Engineer: The target is a SnoaL-like domain-containing protein from Actinomycetes.

Target sequence: MHDFVEHALELLLKHDMAGFAGLWAEDGVLEFPFAGPGYPKRVEGRDAIREYLRDYPNLLDIREVTAKTVHETTDPGVVVVEFTVAGVVVATQKPYELSYIAVITVEGGEIRTYRDYWSPLAAAEVIGGVEELTAAFTGGDRG

Starting minibinder: QSKYEITVKEFILVRRYFIKKLKNDDDDDDDDDDDKAKAILKRFLKQYGKNGLIPLLFFLFFI

Predicted structure:
Amino acid sequence: MHDFVEHALELLLKHDMAGFAGLWAEDGVLEFPFAGPGYPKRVEGRDAIREYLRDYPNLLDIREVTAKTVHETTDPGVVVVEFTVAGVVVATQKPYELSYIAVITVEGGEIRTYRDYWSPLAAAEVIGGVEELTAAFTGGDRG
Amino acid sequence: QSKYEITVKEFILVRRYFIKKLKNDDDDDDDDDDDKAKAILKRFLKQYGKNGLIPLLFFLFFI
Repeated sequence: MHDFVEHALELLLKHDMAGFAGLWAEDGVLEFPFAGPGYPKRVEGRDAIREYLRDYPNLLDIREVTAKTVHETTDPGVVVVEFTVAGVVVATQKPYELSYIAVITVEGGEIRTYRDYWSPLAAAEVIGGVEELTAAFTGGDRG
Repeated sequence: QSKYEITVKEFILVRRYFIKKLKNDDDDDDDDDDDKAKAILKRFLKQYGKNGLIPLLFFLFFI
């Protein structure tokens, strides 16, 4: 499991989203347990996951894994990963740092389920411009 | 009454639109995808309110 996690993080650092999505089984699942009401909580299937991840580097330019802790569980196919990434927000060119917990079920060398836990509030702060986004979607001042 | 939930496909359209806006892109493209994204966003905000911008920032949940 440690080697699998190391390889997965290397793919993210290379911005190889197709390769990262390729780690899933064909019918594997990506889940977002902390997604808010009305938003997708899961993406089913490797092809859909690949499409979903494709444009991620256009938003967040991941440059470094600054912290990583891999917790093996009593189920040999399940691992819990705490990790922190740092990089640059592409649109603003400002540095950022975000921390995640991933609960990953691996079967036959492929991801069966990846539960991606992250803080929406932390992500909102990283992007910045919440007031500008509000103005853009409330419509009034931009004629 | 069923609640409106954004599909993964709709989410991708809305995310692309937001990325353009974050870059201050003066895209003159009358892309049907941008019009679809605006319509999706209007329905979402109608149901979840203007204070729902934190859920909209789920555009970053790709990790």

Analyst: All structures and binding effects here are predicted, not measured.

Engineer: What does F to V at binder position 61, in helix 3, do?

Analyst: The starting design has no reliable placement, so F61's contacts are unknown. The mutation is predicted to strengthen binding and is kept. V61 rests against target Y56 and L59, where a smaller side chain may fit more easily.

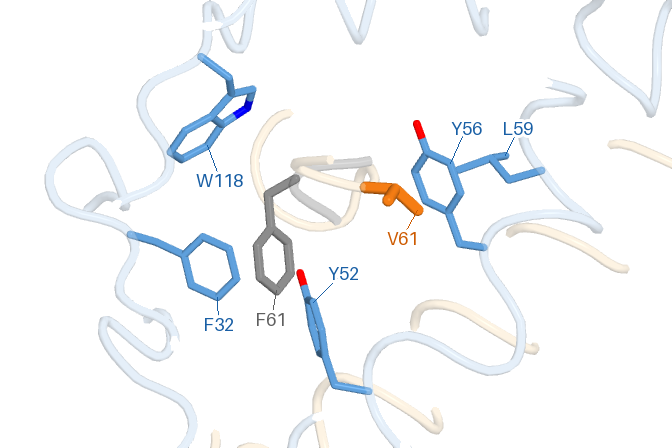
F to V at position 61, old side chain gray and new orange, with target F32, Y52, Y56, L59 and W118 in blue. Here and below, any dashes link polar atoms that lie close in one sampled model; the text follows the consensus of the predictions, so the two can differ.

Engineer: And L to E at position 41, L to F at 60 and I to V at 63?

Analyst: Binder L41 touches target L133 and F137, L60 meets target A123, A124 and I127, and I63 contacts target F20 and Y56. Predicted binding is weaker, so the mutant is dropped. Its placement becomes uncertain, perhaps partly because glutamate suits a hydrophobic patch poorly.

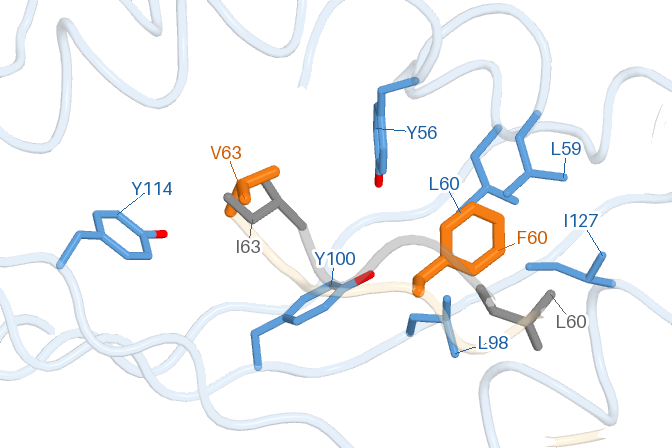
I to V at 63 and L to F at 60, overlaid on the earlier pose near target Y56, Y100 and I127.

Engineer: What about I to M at position 6, L to Y at 45, L to F at 56 and F to A at 59?

Analyst: In order, the old residues contact target G38; F137; V130, L133 and T134; and Y39. The combination is predicted to stabilize the complex and carries forward. Position 6 keeps its backbone hydrogen bond, but the others make no lasting contact, leaving the gain unexplained.

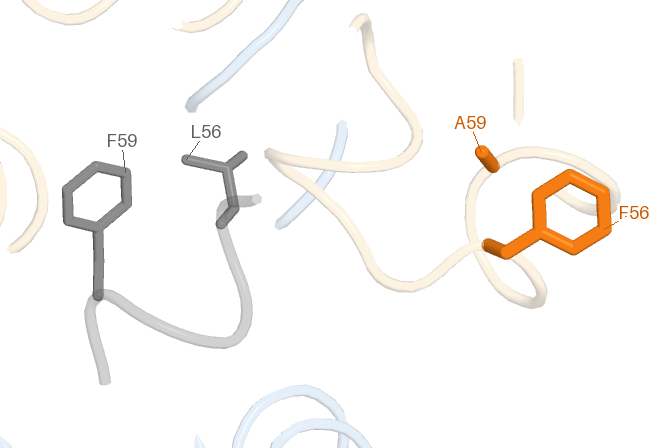
L to F at 56 and F to A at 59, with the old binder overlaid on the new pose.

Engineer: F to M at position 18, K to R at 42 and F to A at 62?

Analyst: Only position 18 has a steady partner, target L133. Predicted binding is about unchanged, and none is kept. M18 retains that contact, R42 grazes target F137, and A62 meets target F32.

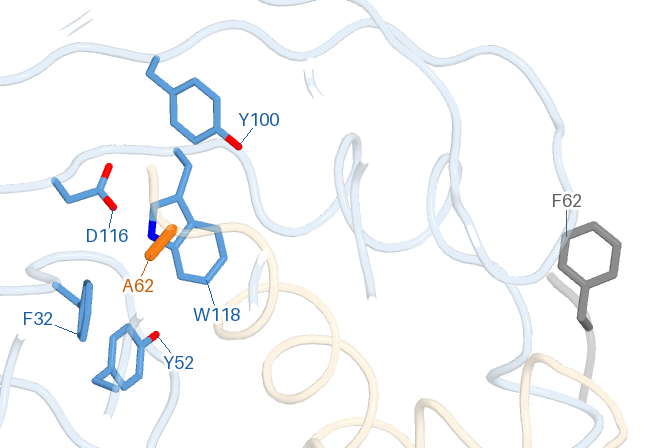
F to A at 62 in the new pose, near target F32, Y52 and W118.

Engineer: L to V at position 57 alone?

Analyst: This helix 3 leucine has no consistent partner. The mutation is predicted to be tolerated, without benefit, so leucine stays. Valine finds no partner either.

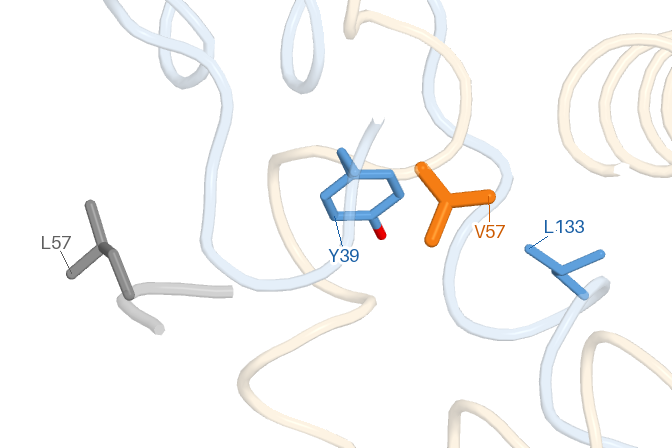
L to V at 57 in the new pose, near target Y39 and L133.

Engineer: How about L to M at position 22, F to A at 58 and V to A at 61?

Analyst: Binder L22 touches target A91, F58 lies against target L121, A124 and V130, and V61 now lacks stable contacts. This mutant scores above the best design so far and replaces it. The backbones of A58 and A61 hydrogen-bond to target W118 and Y100 respectively, and M22 adds target G129. Smaller side chains plausibly let helix 3 settle closer.

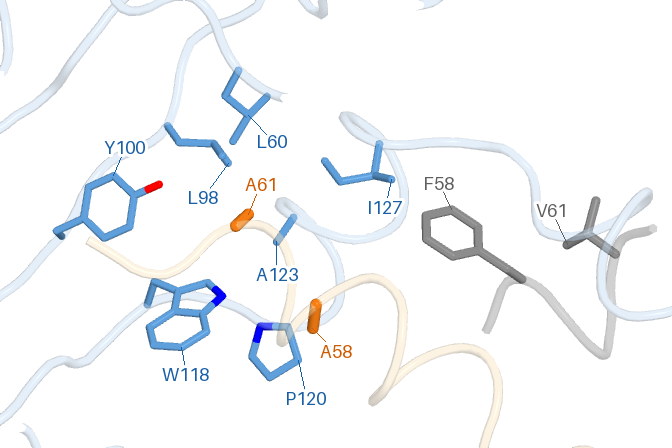
F to A at 58 and V to A at 61 in the new pose, near target Y100, W118, P120 and I127.

Engineer: F to A at position 11 with L to I at 53?

Analyst: F11 in helix 1 touches target Y39, P40 and Y52, while L53 in helix 3 touches target L133 and T134. The pair is predicted to be advantageous and is kept. A11 retains target Y39 and P40, and I53 meets target V130 and T134. Removing the ring may relieve crowding, though neither mutation is isolated.

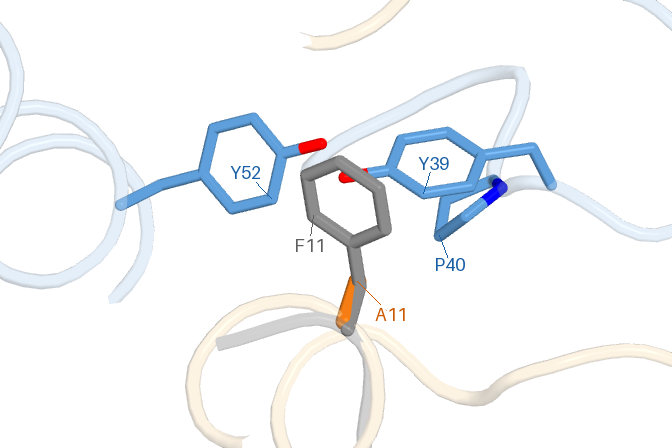
F to A at 11, with target Y39, P40 and Y52.

Engineer: K to M at position 38, I to L at 53 and A to I at 58?

Analyst: Binder K38 has no regular partner, I53 touches target V130 and T134, and A58 contacts target W118 and P120. Predicted binding is much weaker, so all are discarded. M38 reaches target F137, but position 53 loosens and I58 loses the backbone hydrogen bond, possibly because its branched side chain holds the helix away.

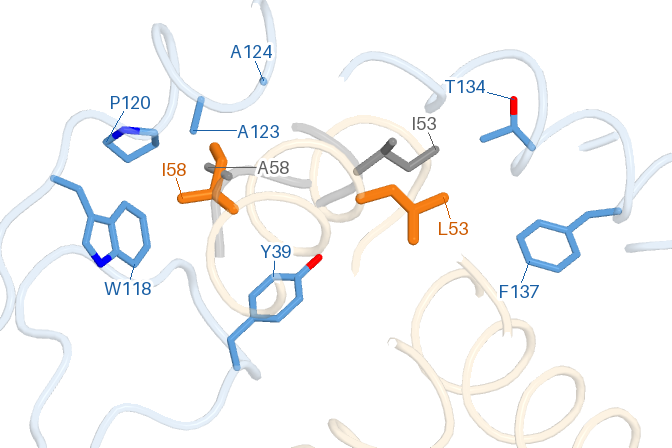
A to I at 58 and I to L at 53, with target W118, P120, T134 and F137.

Engineer: I to L at position 12, Y to W at 17, F to M at 44 and F to Y at 56?

Analyst: Binder I12 touches target E51 and Y52, Y17 has no steady partner, F44 meets target G38, and F56 spans target Y39 and L133. The set is predicted to weaken binding greatly and is dropped. W17 gains target L133 and A136, but position 56 loses L133, and binder R16 loses its salt bridge to target D55. Either loss could contribute.

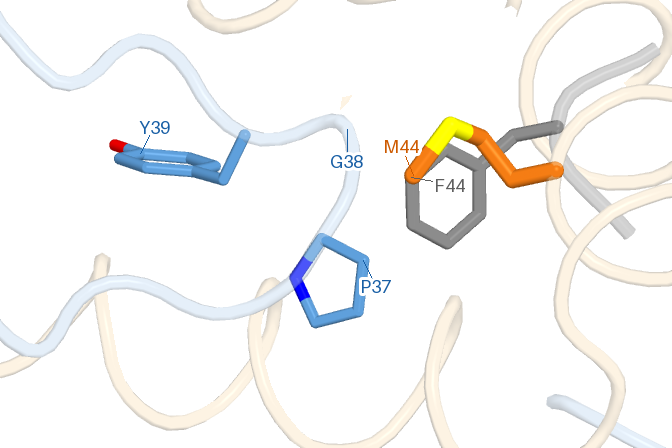
F to M at 44, with target P37, G38 and Y39.

Engineer: K to I at position 38 with L to V at 57?

Analyst: Binder K38 remains unengaged, while L57 now touches target A124, I127, G128, V130 and L133. The mutant scores about level and is not adopted. I38 finds no partner, and V57 keeps target A124, I127 and V130, which apparently suffices.

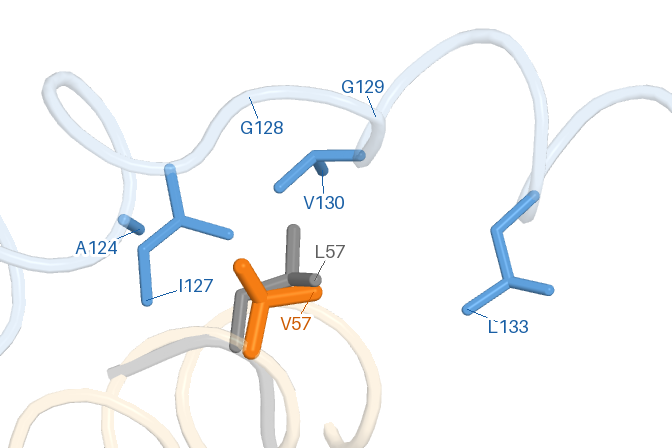
L to V at 57, with target A124, I127, V130 and L133.

Engineer: K to L at position 50?

Analyst: This helix 3 lysine only brushes target T134. Predicted binding hardly changes, so lysine stays. Leucine sits more firmly against T134, but that packing seems to add little.

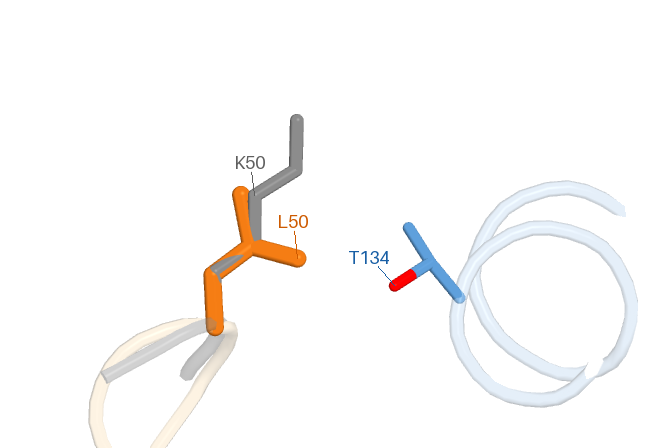
K to L at 50, with target T134.

Engineer: A to F at position 58?

Analyst: The alanine touches target P120, and its backbone hydrogen-bonds to target W118. The mutation is predicted to be severely damaging and is rejected. Phenylalanine keeps P120 but loses the hydrogen bond, while binder L60 and A61 both lose target I127. Bulk here probably displaces the end of helix 3.

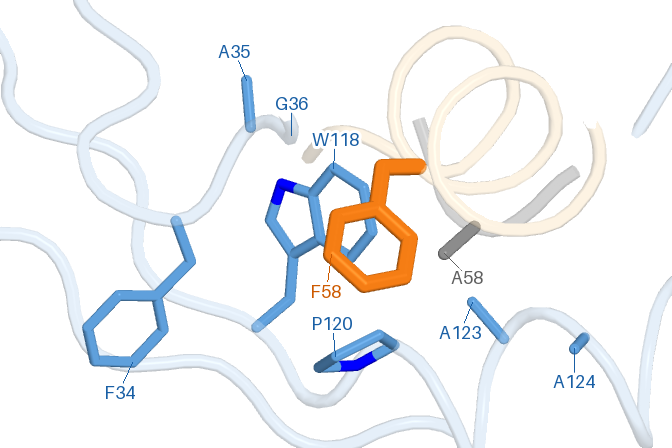
A to F at 58, with target W118, P120, A123 and A124.

Engineer: K to N at position 23?

Analyst: This helix 1 lysine makes no persistent contact. Asparagine is predicted to strengthen binding and is kept. It hydrogen-bonds to the backbone of target N58, suggesting that a short amide suits this gap better than a long, flexible amine.

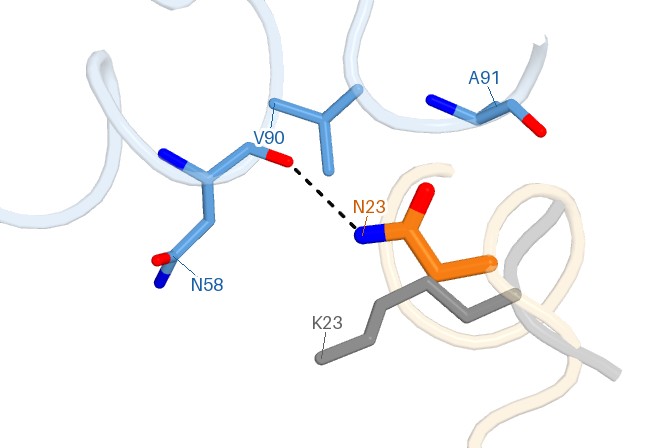
K to N at 23, with target N58, V90 and A91.

Engineer: V to I at position 8, R to W at 15, L to M at 41 and F to L at 62?

Analyst: Binder V8 touches target P40, V43 and Y52, and R15 hydrogen-bonds to that tyrosine's backbone. L41 meets target L133 and F137, and F62 occupies a pocket including target F32, Y52 and W118. The mutant scores far below the best design so far and is dropped. W15 shifts to target Y56 and L59, I8 loses target Y52, M41 loses target L133, and L62 touches less of the pocket. Losing arginine's hydrogen bond may matter, but the effects cannot be separated.

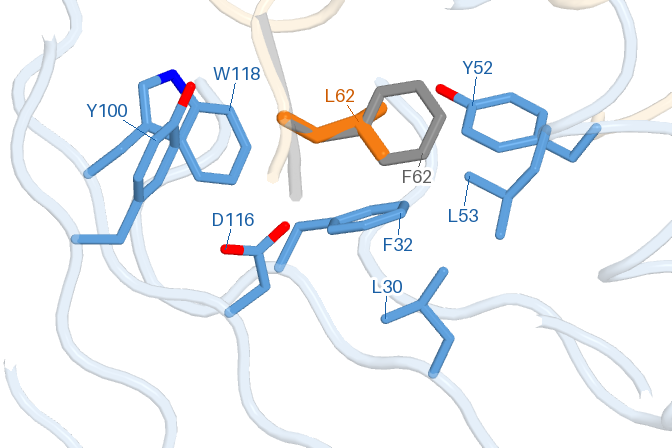
F to L at 62, with target L30, F32, Y52 and W118.

Engineer: F to Y at position 18, I to V at 54 and F to Y at 56?

Analyst: Binder F18 touches target L59 and I127, I54 meets target A124, and F56 spans target Y39 and L133. These mutations are predicted to destabilize the complex and are not kept. Y18 hydrogen-bonds to the backbones of target I127 and G128, but V54 makes only glancing contact and position 56 again loses target L133. Lost hydrophobic packing may outweigh the new bonds.

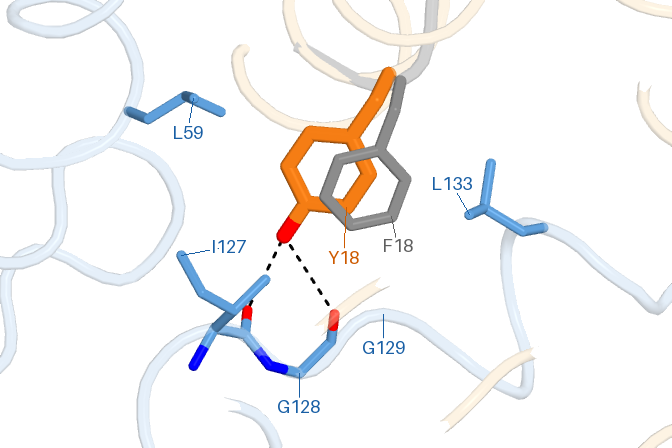
F to Y at 18, with target L59, I127, G128 and L133.

Engineer: P to L at position 55, L to V at 57 and F to A at 62?

Analyst: Binder P55 grazes target G36, L57 covers the patch around target I127 and V130, and F62 sits in its largely aromatic pocket. Predicted binding is stronger, and all are kept. L55 rests on target G36 and P120, V57 retains target I127 and V130, and A62 retains target F32 and W118. Replacing proline may improve packing and helix geometry, though no mutant tests it alone.

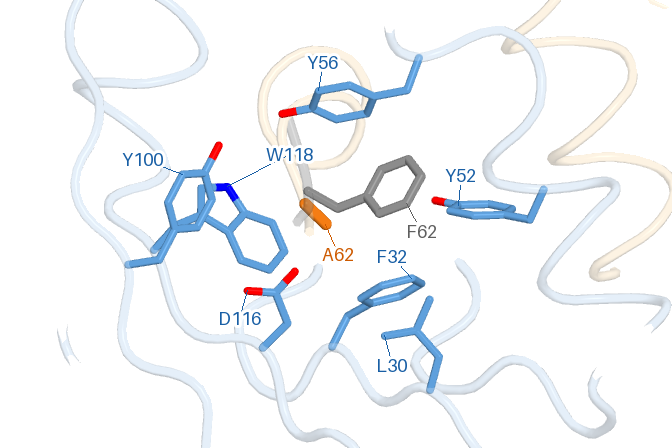
F to A at 62, with target F32, Y52, Y56 and W118.

Engineer: Which design is best overall?

Analyst: That last mutant, which scores far above the start: QSKYEMTVKEAILVRRYFIKKMNNDDDDDDDDDDDKAKAILKRFYKQYGKNGIILFVAALAAI

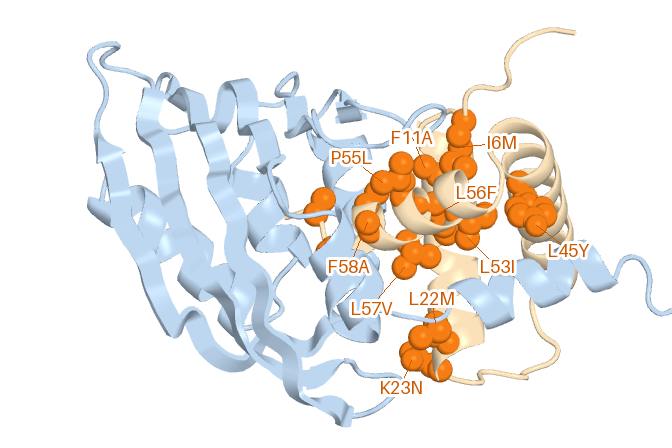
The final complex, target pale blue and binder pale orange, with side chains that differ from the start as orange spheres.

Engineer: What does this target want from a binder?

Analyst: The predictions favor small residues late in helix 3, most clearly alanine at 58. The binder backbone at 58, 61 and 63 can then hydrogen-bond to target W118, Y56, Y100, Y114 and D116. They also favor hydrophobic side chains at binder 18, 41, 53, 56 and 57, facing the surface formed by target I127, V130, L133 and F137. Along helix 1, the favored design has a small residue at 11 and polar links from R15, R16 and N23 to target Y52, D55 and N58.

Above all, the predictions argue against bulk at 58. Glutamate at 41, tryptophan at 15 and tyrosine at 56 also look unfavorable, though each appears only alongside other mutations.